# An antibody against an AsnC/Lrp ligand-binding domain, one mutation at a time

We begin with an antibody Fv that sits across helix, loop and strand residues of its target, an AsnC/Lrp ligand-binding domain protein from Rhodobacterales.

Here is the target: MSTCVFIQIRCKPGTTYKVAEEIALREIHSELYSTSGEYDLLMKLYIPGDEDVGKYINDHLLVIENIERSLTTMTFKVF

And our starting design: VH: QVQLVQSGAEVKKPGASVKVSCKAFGYTFTEHHLHWVRQAPGQGLEWVGWILPDTGLTNYAQKFQGRVTMTRDTSISTAYMELSRLRSDDTAVYYCARVSKYDYGLDIWGQGTMVTVSS VL: DIQMTQSPSSVSASVGDRVTIACRASESVSRDLNWYQQRPGKAPQLLIYAASNLASGVPSRFSGSGSGTDFTLTINSLQPEDFATYYCQQRFGRPRTFGGGTKLEIK

Co-folded model of the target and the binder:
């Protein structure tokens, strides 16, 4: 059973679409949006239930060039 | 029901092109990557590439680069795979398959399209 | 390309047997390894995702394990419907690649 997670991603200036393309090429997102404010992308993804969430994010997302920081929001219930 | 329905069997001569269609039913076509996988008679599965229907972004196996083109028409929820300069070793069943948003596996497969390349 | 090698290429077994199928990657694919079942004349179906997670509707007699380069699929207490060809696929690298398949036949 997979856990729904939201990740806000801040990209190096001028690289947001390059980061978004790489996320798509790796097929790691369920949904991906460009956003205004402190962060440049909002990603929804599902992480396999037997995975360490921090390790999963490090291995699949944070290896992508031009990501400056990220903020992970765990979810608990869907209404 | 969620399903992928592919176009019918094709017989082609070497050097020709073939275009296989894959129509999606029962889900939002633009929300899922769509893969193409082929299987020669009596052989294993071979990945050809994928398309993201929302943007048209594609990724092809190097073996097919320059000969394959994957496209889509979002207004009719249909993906296409075109393979050019056909040769006899392109004879195979060609499948389209959807990527799950939850486990990222290929969870829904089309019925397959047999493409036969013969003189 | 990441080469996926399956063994054995075929196996004969009886209903009720325990069977283990191996898949080896030419370089680490982390846990990004899926298993597919293909019954004769049918499209493949997802069996296991992320090395060890059962896809929806898959019986608990199936299990997967492994990480990095070495993976196994285990079928406990084979049923008649389990006689099929099994493929591993990595989704870590580009292009995606399948193993050569393991045909499971009734003895």

The structures, and the verdicts on whether a mutation helps, hurts or preserves binding, are computed rather than measured. Numbering runs sequentially along each chain.

At the centre is target Glu27, surrounded by heavy-chain His33, His35 and Trp50 and light-chain Arg91 and Arg96. CDR-H3 lies against target Ser30 and Tyr46, while the light chain reaches target Glu22, Pro48, Asp50, Glu51 and His60. This design is the current lead until something beats it.

## Round 1: light-chain S52D

We would expect the S52D variant to bind more weakly than the current lead. Ser52, in CDR-L2, hydrogen bonds to target Asp50. Aspartate finds no lasting partner, plausibly because the two carboxylates repel, and heavy-chain Tyr104 also loses contact with target His29. We keep serine.

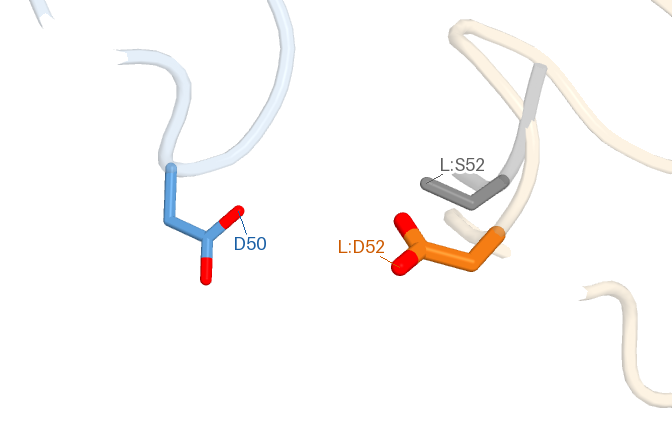
Light-chain S52D beside target Asp50, with the old side chain gray, the new one orange and the target blue. Only one of the repeated predictions is pictured each time, with dashes for its possible hydrogen bonds; the text follows the consensus of the predictions, so the two can differ.

## Round 2: light-chain Y49D

With Y49D, the antibody's predicted hold is far weaker. This framework tyrosine rests against target Pro48, a natural pairing of rings. The variant cannot be placed reliably on the target, so blaming lost packing is only an inference. Tyrosine stays.

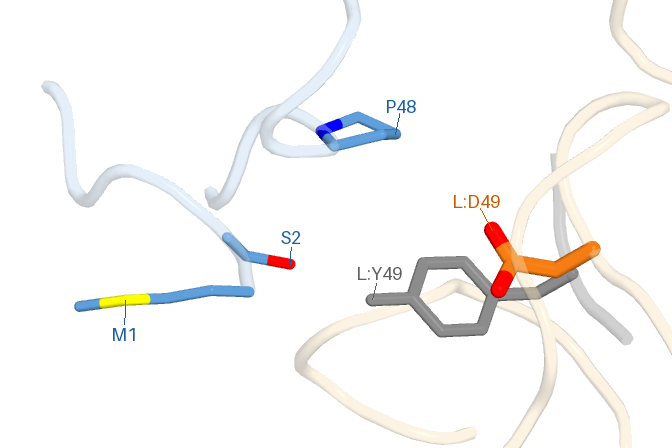
Light-chain Y49D with target Met1, Ser2 and Pro48.

## Round 3: heavy-chain V99R

Our model estimates that V99R boosts binding. In CDR-H3, valine only grazes target Glu27. Arginine lies against that residue and hydrogen bonds to the backbone of both Glu27 and His29. Its length and hydrogen-bond donors presumably let it reach carbonyls that valine cannot use. This becomes the current lead.

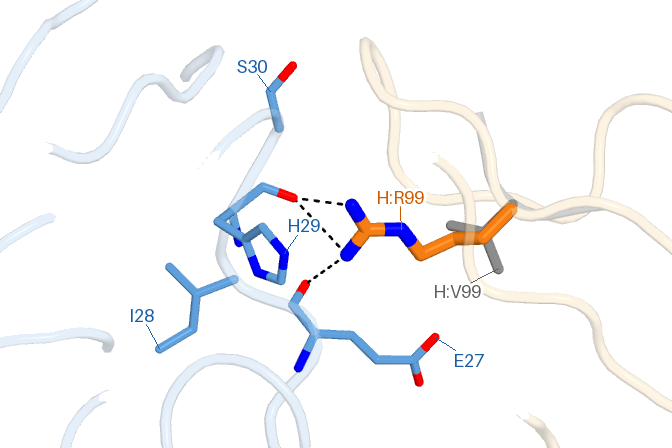
Heavy-chain V99R with target Glu27, Ile28, His29 and Ser30.

## Round 4: light-chain N53Q

N53Q is predicted to leave complex formation essentially unaffected. This CDR-L2 position gives up a hydrogen bond to target Asp50 for one to the backbone of target Met1, apparently an even trade. We keep asparagine.

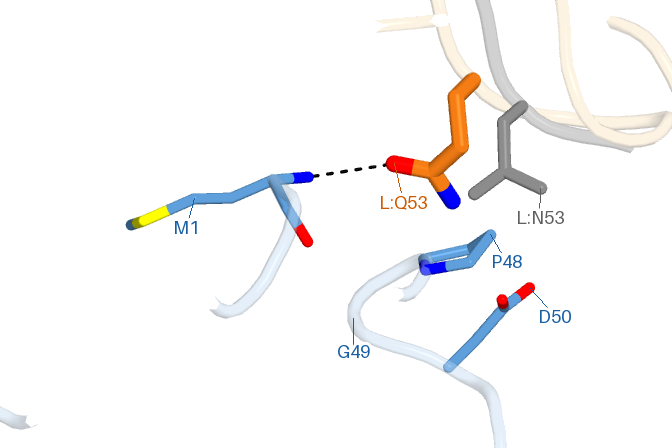
Light-chain N53Q with target Met1, Pro48, Gly49 and Asp50.

## Round 5: light-chain D32L

Should the antibody carry D32L, its computed affinity will hold about steady. Asp32, in CDR-L1, hydrogen bonds to target His60, whereas leucine merely brushes target Pro48 and Tyr56. The neighbours may compensate: light-chain Phe92 now meets that histidine, and light-chain Ser30 bonds to target Glu51, although other contacts go, including light-chain Arg31's salt bridge to that glutamate. Aspartate stays.

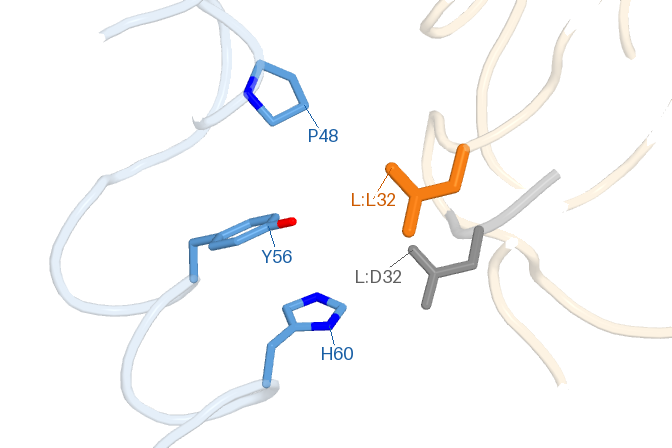
Light-chain D32L with target Pro48, Tyr56 and His60.

## Round 6: light-chain D32S

We would expect D32S to bind about as tightly as the current lead. Serine also drops the hydrogen bond to target His60, this time with nothing gained elsewhere, which suggests the bond is dispensable. The lead is unchanged.

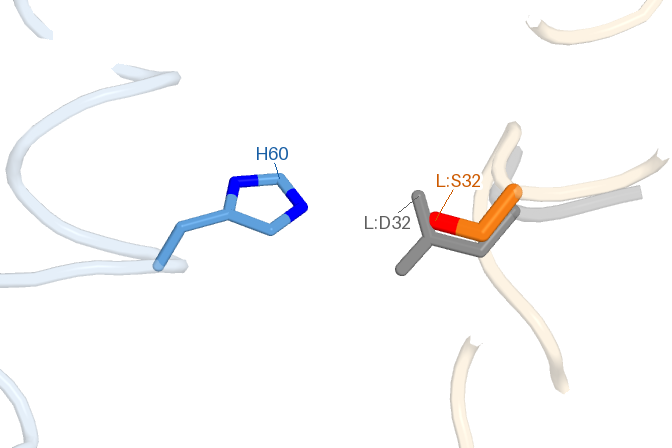
Light-chain D32S beside target His60.

## Round 7: heavy-chain Y102E

In the Y102E variant, the modelled grip is much the same. Tyrosine and glutamate both lean on target Tyr46 from CDR-H3, so this contact seems not to need a ring. We stay with tyrosine.

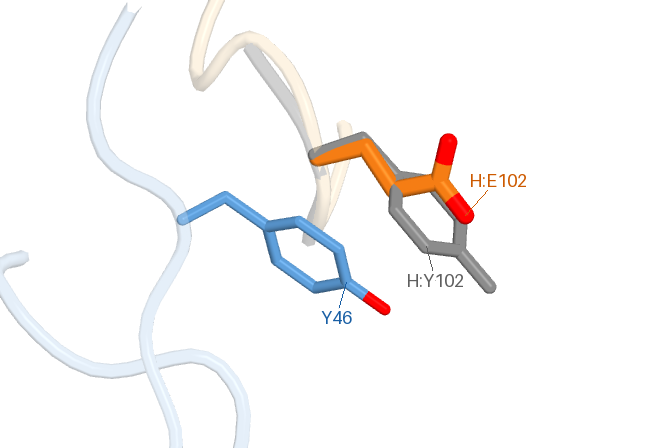
Heavy-chain Y102E beside target Tyr46.

## Round 8: light-chain Y49L

By our model's estimate, Y49L diminishes binding. Leucine fails to maintain tyrosine's contact with target Pro48, and light-chain Asn53 loses its hydrogen bond to target Asp50. Being hydrophobic is apparently not enough; the ring's reach and flat face may matter. We retain tyrosine.

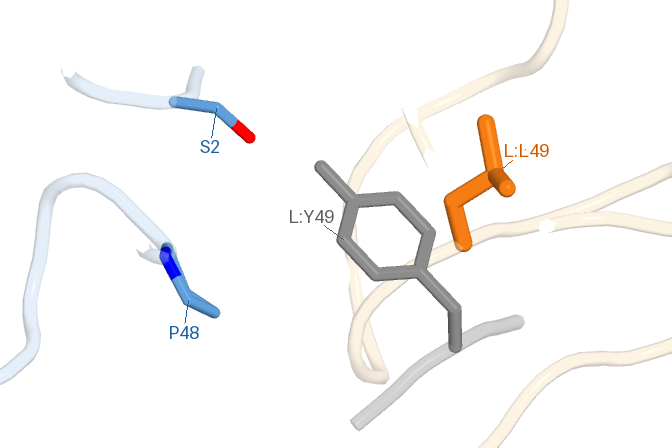
Light-chain Y49L with target Ser2 and Pro48.

## Round 9: heavy-chain K101N

K101N is predicted to favor complex formation. Like lysine, asparagine at this CDR-H3 position touches target Ser30 and hydrogen bonds to it through its own backbone, but it gives up a salt bridge to target Glu31.

Now consider the neighbours. Heavy-chain Tyr102 gains packing against target Ser2 and a hydrogen bond to its backbone, while heavy-chain Tyr104 swaps a bond to target Ile28's backbone for one to target Ser30. The smaller residue may let the loop settle better, outweighing the lost charge pair. We carry K101N forward alongside V99R.

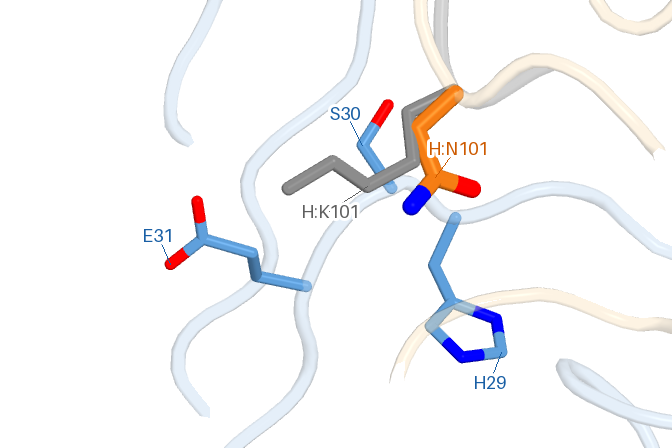
Heavy-chain K101N with target His29, Ser30 and Glu31.

## Round 10: heavy-chain Y104E

Give the antibody Y104E, and its predicted affinity falls sharply. This CDR-H3 tyrosine lies against target Tyr46 and hydrogen bonds to that residue's backbone and to target Ser30. Glutamate makes only glancing contacts, and heavy-chain Asn101 loses its backbone bond too. A new salt bridge from heavy-chain Arg99 to target Glu27 apparently cannot make up for the ring and hydroxyl. Tyrosine stays.

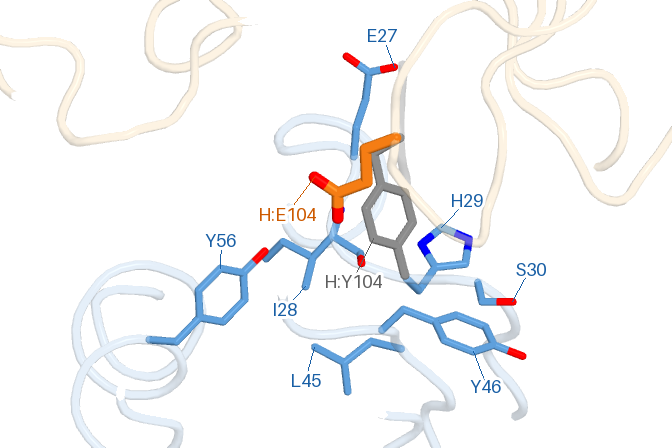
Heavy-chain Y104E with target Glu27, Ile28, Ser30, Tyr46 and Tyr56.

## Round 11: light-chain S30L

We would expect S30L to bind more tightly than the current lead. This CDR-L1 serine has no consistent target contact, and leucine just reaches target Asp59 and His60. It may cover a little more surface, but such faint contacts do not really explain the gain. S30L joins the lead.

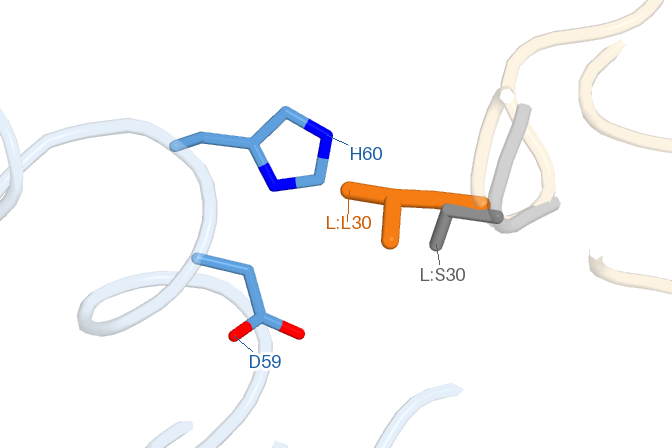
Light-chain S30L with target Asp59 and His60.

## Round 12: heavy-chain Y102V

With Y102V, the computed hold is about unchanged. Valine loses tyrosine's contacts with target Ser2 but still meets target Tyr46, again suggesting a tolerant position. We leave the lead alone.

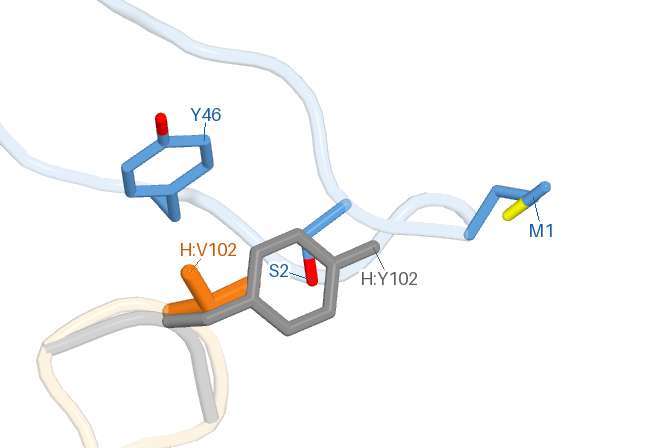
Heavy-chain Y102V with target Met1, Ser2 and Tyr46.

## Round 13: heavy-chain N101Y

Our model estimates that N101Y weakens binding. Tyrosine still touches target Ser30 and adds contact with target Tyr46, but the backbone hydrogen bond to that serine disappears. Perhaps the bulky ring shifts the loop. We keep asparagine.

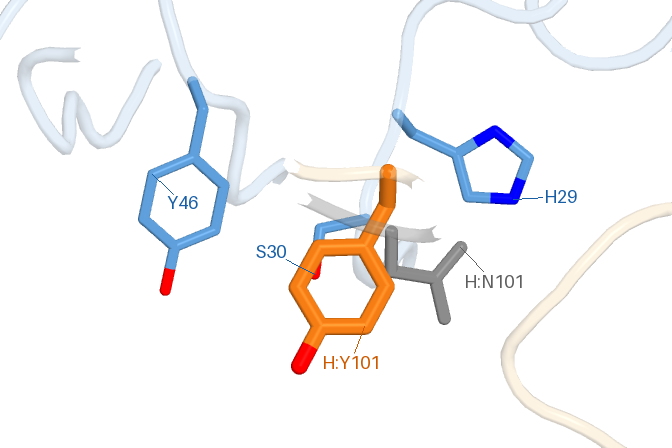
Heavy-chain N101Y with target His29, Ser30 and Tyr46.

## Round 14: light-chain R94L

R94L is expected to disfavor complex formation. Arg94, in CDR-L3, forms a salt bridge with target Glu22 and rests on target Leu25, though it sits near the like charge of target Arg26. Leucine preserves only the packing, so the bridge seems worth that repulsion. Heavy-chain Trp50 also loses its bond to target Glu27, and heavy-chain Tyr104 its packing against target Tyr46. Arginine stays.

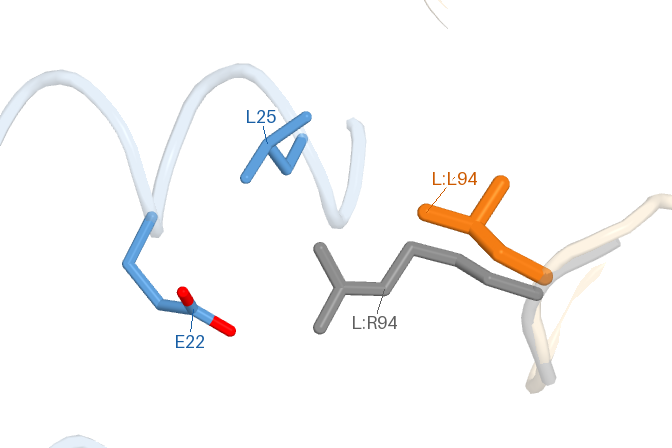
Light-chain R94L with target Glu22 and Leu25.

## Round 15: light-chain R94Y

Should the antibody carry R94Y, its modelled affinity will drop steeply. Tyrosine keeps contact with target Leu25 and bonds to the backbone of target Ala24, but the salt bridge is gone and the antibody docks differently. That shift may explain why it fares so poorly. Again we keep arginine.

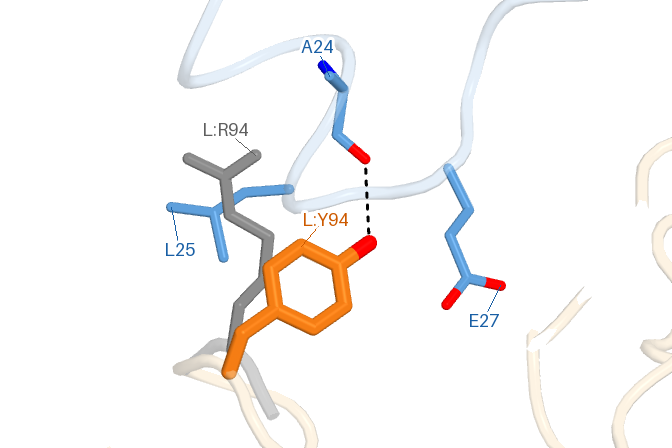
Light-chain R94Y with target Ala24, Leu25 and Glu27, the old antibody overlaid on the new pose.

## Round 16: heavy-chain H33P

We would expect H33P to bind about as well as the current lead. His33, in CDR-H1, bonds to the backbone of target Ala24 and lies against target Glu27, which proline only skims. Heavy-chain Trp50 and light-chain Arg96 also lose hydrogen bonds. Gains elsewhere may offset this, including a salt bridge from heavy-chain Arg99 to target Glu27 and packing of light-chain Leu30 against target His60. We keep histidine.

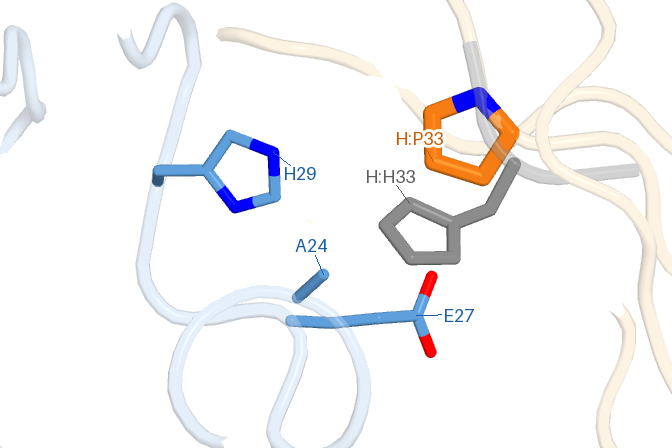
Heavy-chain H33P with target Ala24, Glu27 and His29.

## Heavy-chain V99R and K101N with light-chain S30L

Our best design overall is this: VH: QVQLVQSGAEVKKPGASVKVSCKAFGYTFTEHHLHWVRQAPGQGLEWVGWILPDTGLTNYAQKFQGRVTMTRDTSISTAYMELSRLRSDDTAVYYCARRSNYDYGLDIWGQGTMVTVSS VL: DIQMTQSPSSVSASVGDRVTIACRASESVLRDLNWYQQRPGKAPQLLIYAASNLASGVPSRFSGSGSGTDFTLTINSLQPEDFATYYCQQRFGRPRTFGGGTKLEIK

With these three mutations, it is predicted to bind far better than the starting design, and its interface is modelled with confidence.

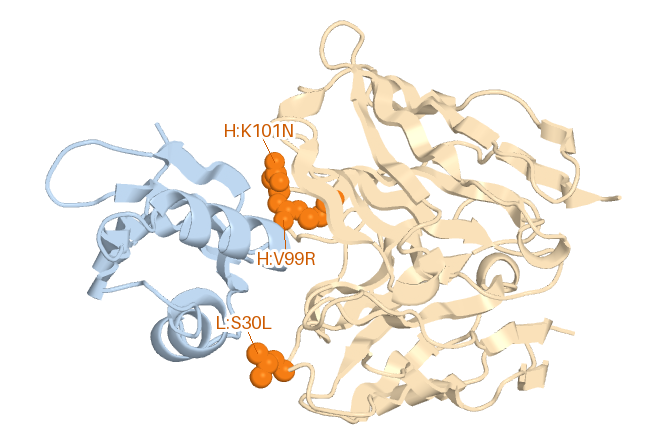
The whole complex, target pale blue and antibody pale orange, with heavy-chain V99R and K101N and light-chain S30L as orange spheres.

So what does this target want? The predictions favor hydrogen-bond donors around target Glu27 and the nearby backbone, with heavy-chain Arg99 joining light-chain Arg91 and Arg96. They favor tyrosine at heavy-chain 104, against target Tyr46, and arginine at light-chain 94, facing target Glu22. They also prefer tyrosine at light-chain 49, although it is not among the final model's steady contacts. Compact, polar asparagine suits heavy-chain 101, and leucine helps at light-chain 30 for less clear reasons.

Heavy-chain 33 and 102 and light-chain 32 and 53 tolerate the substitutions tried. The predictions argue against placing an acid at light-chain 52 beside target Asp50, putting a bulky ring at heavy-chain 101, or giving up heavy-chain Tyr104, light-chain Tyr49 or light-chain Arg94.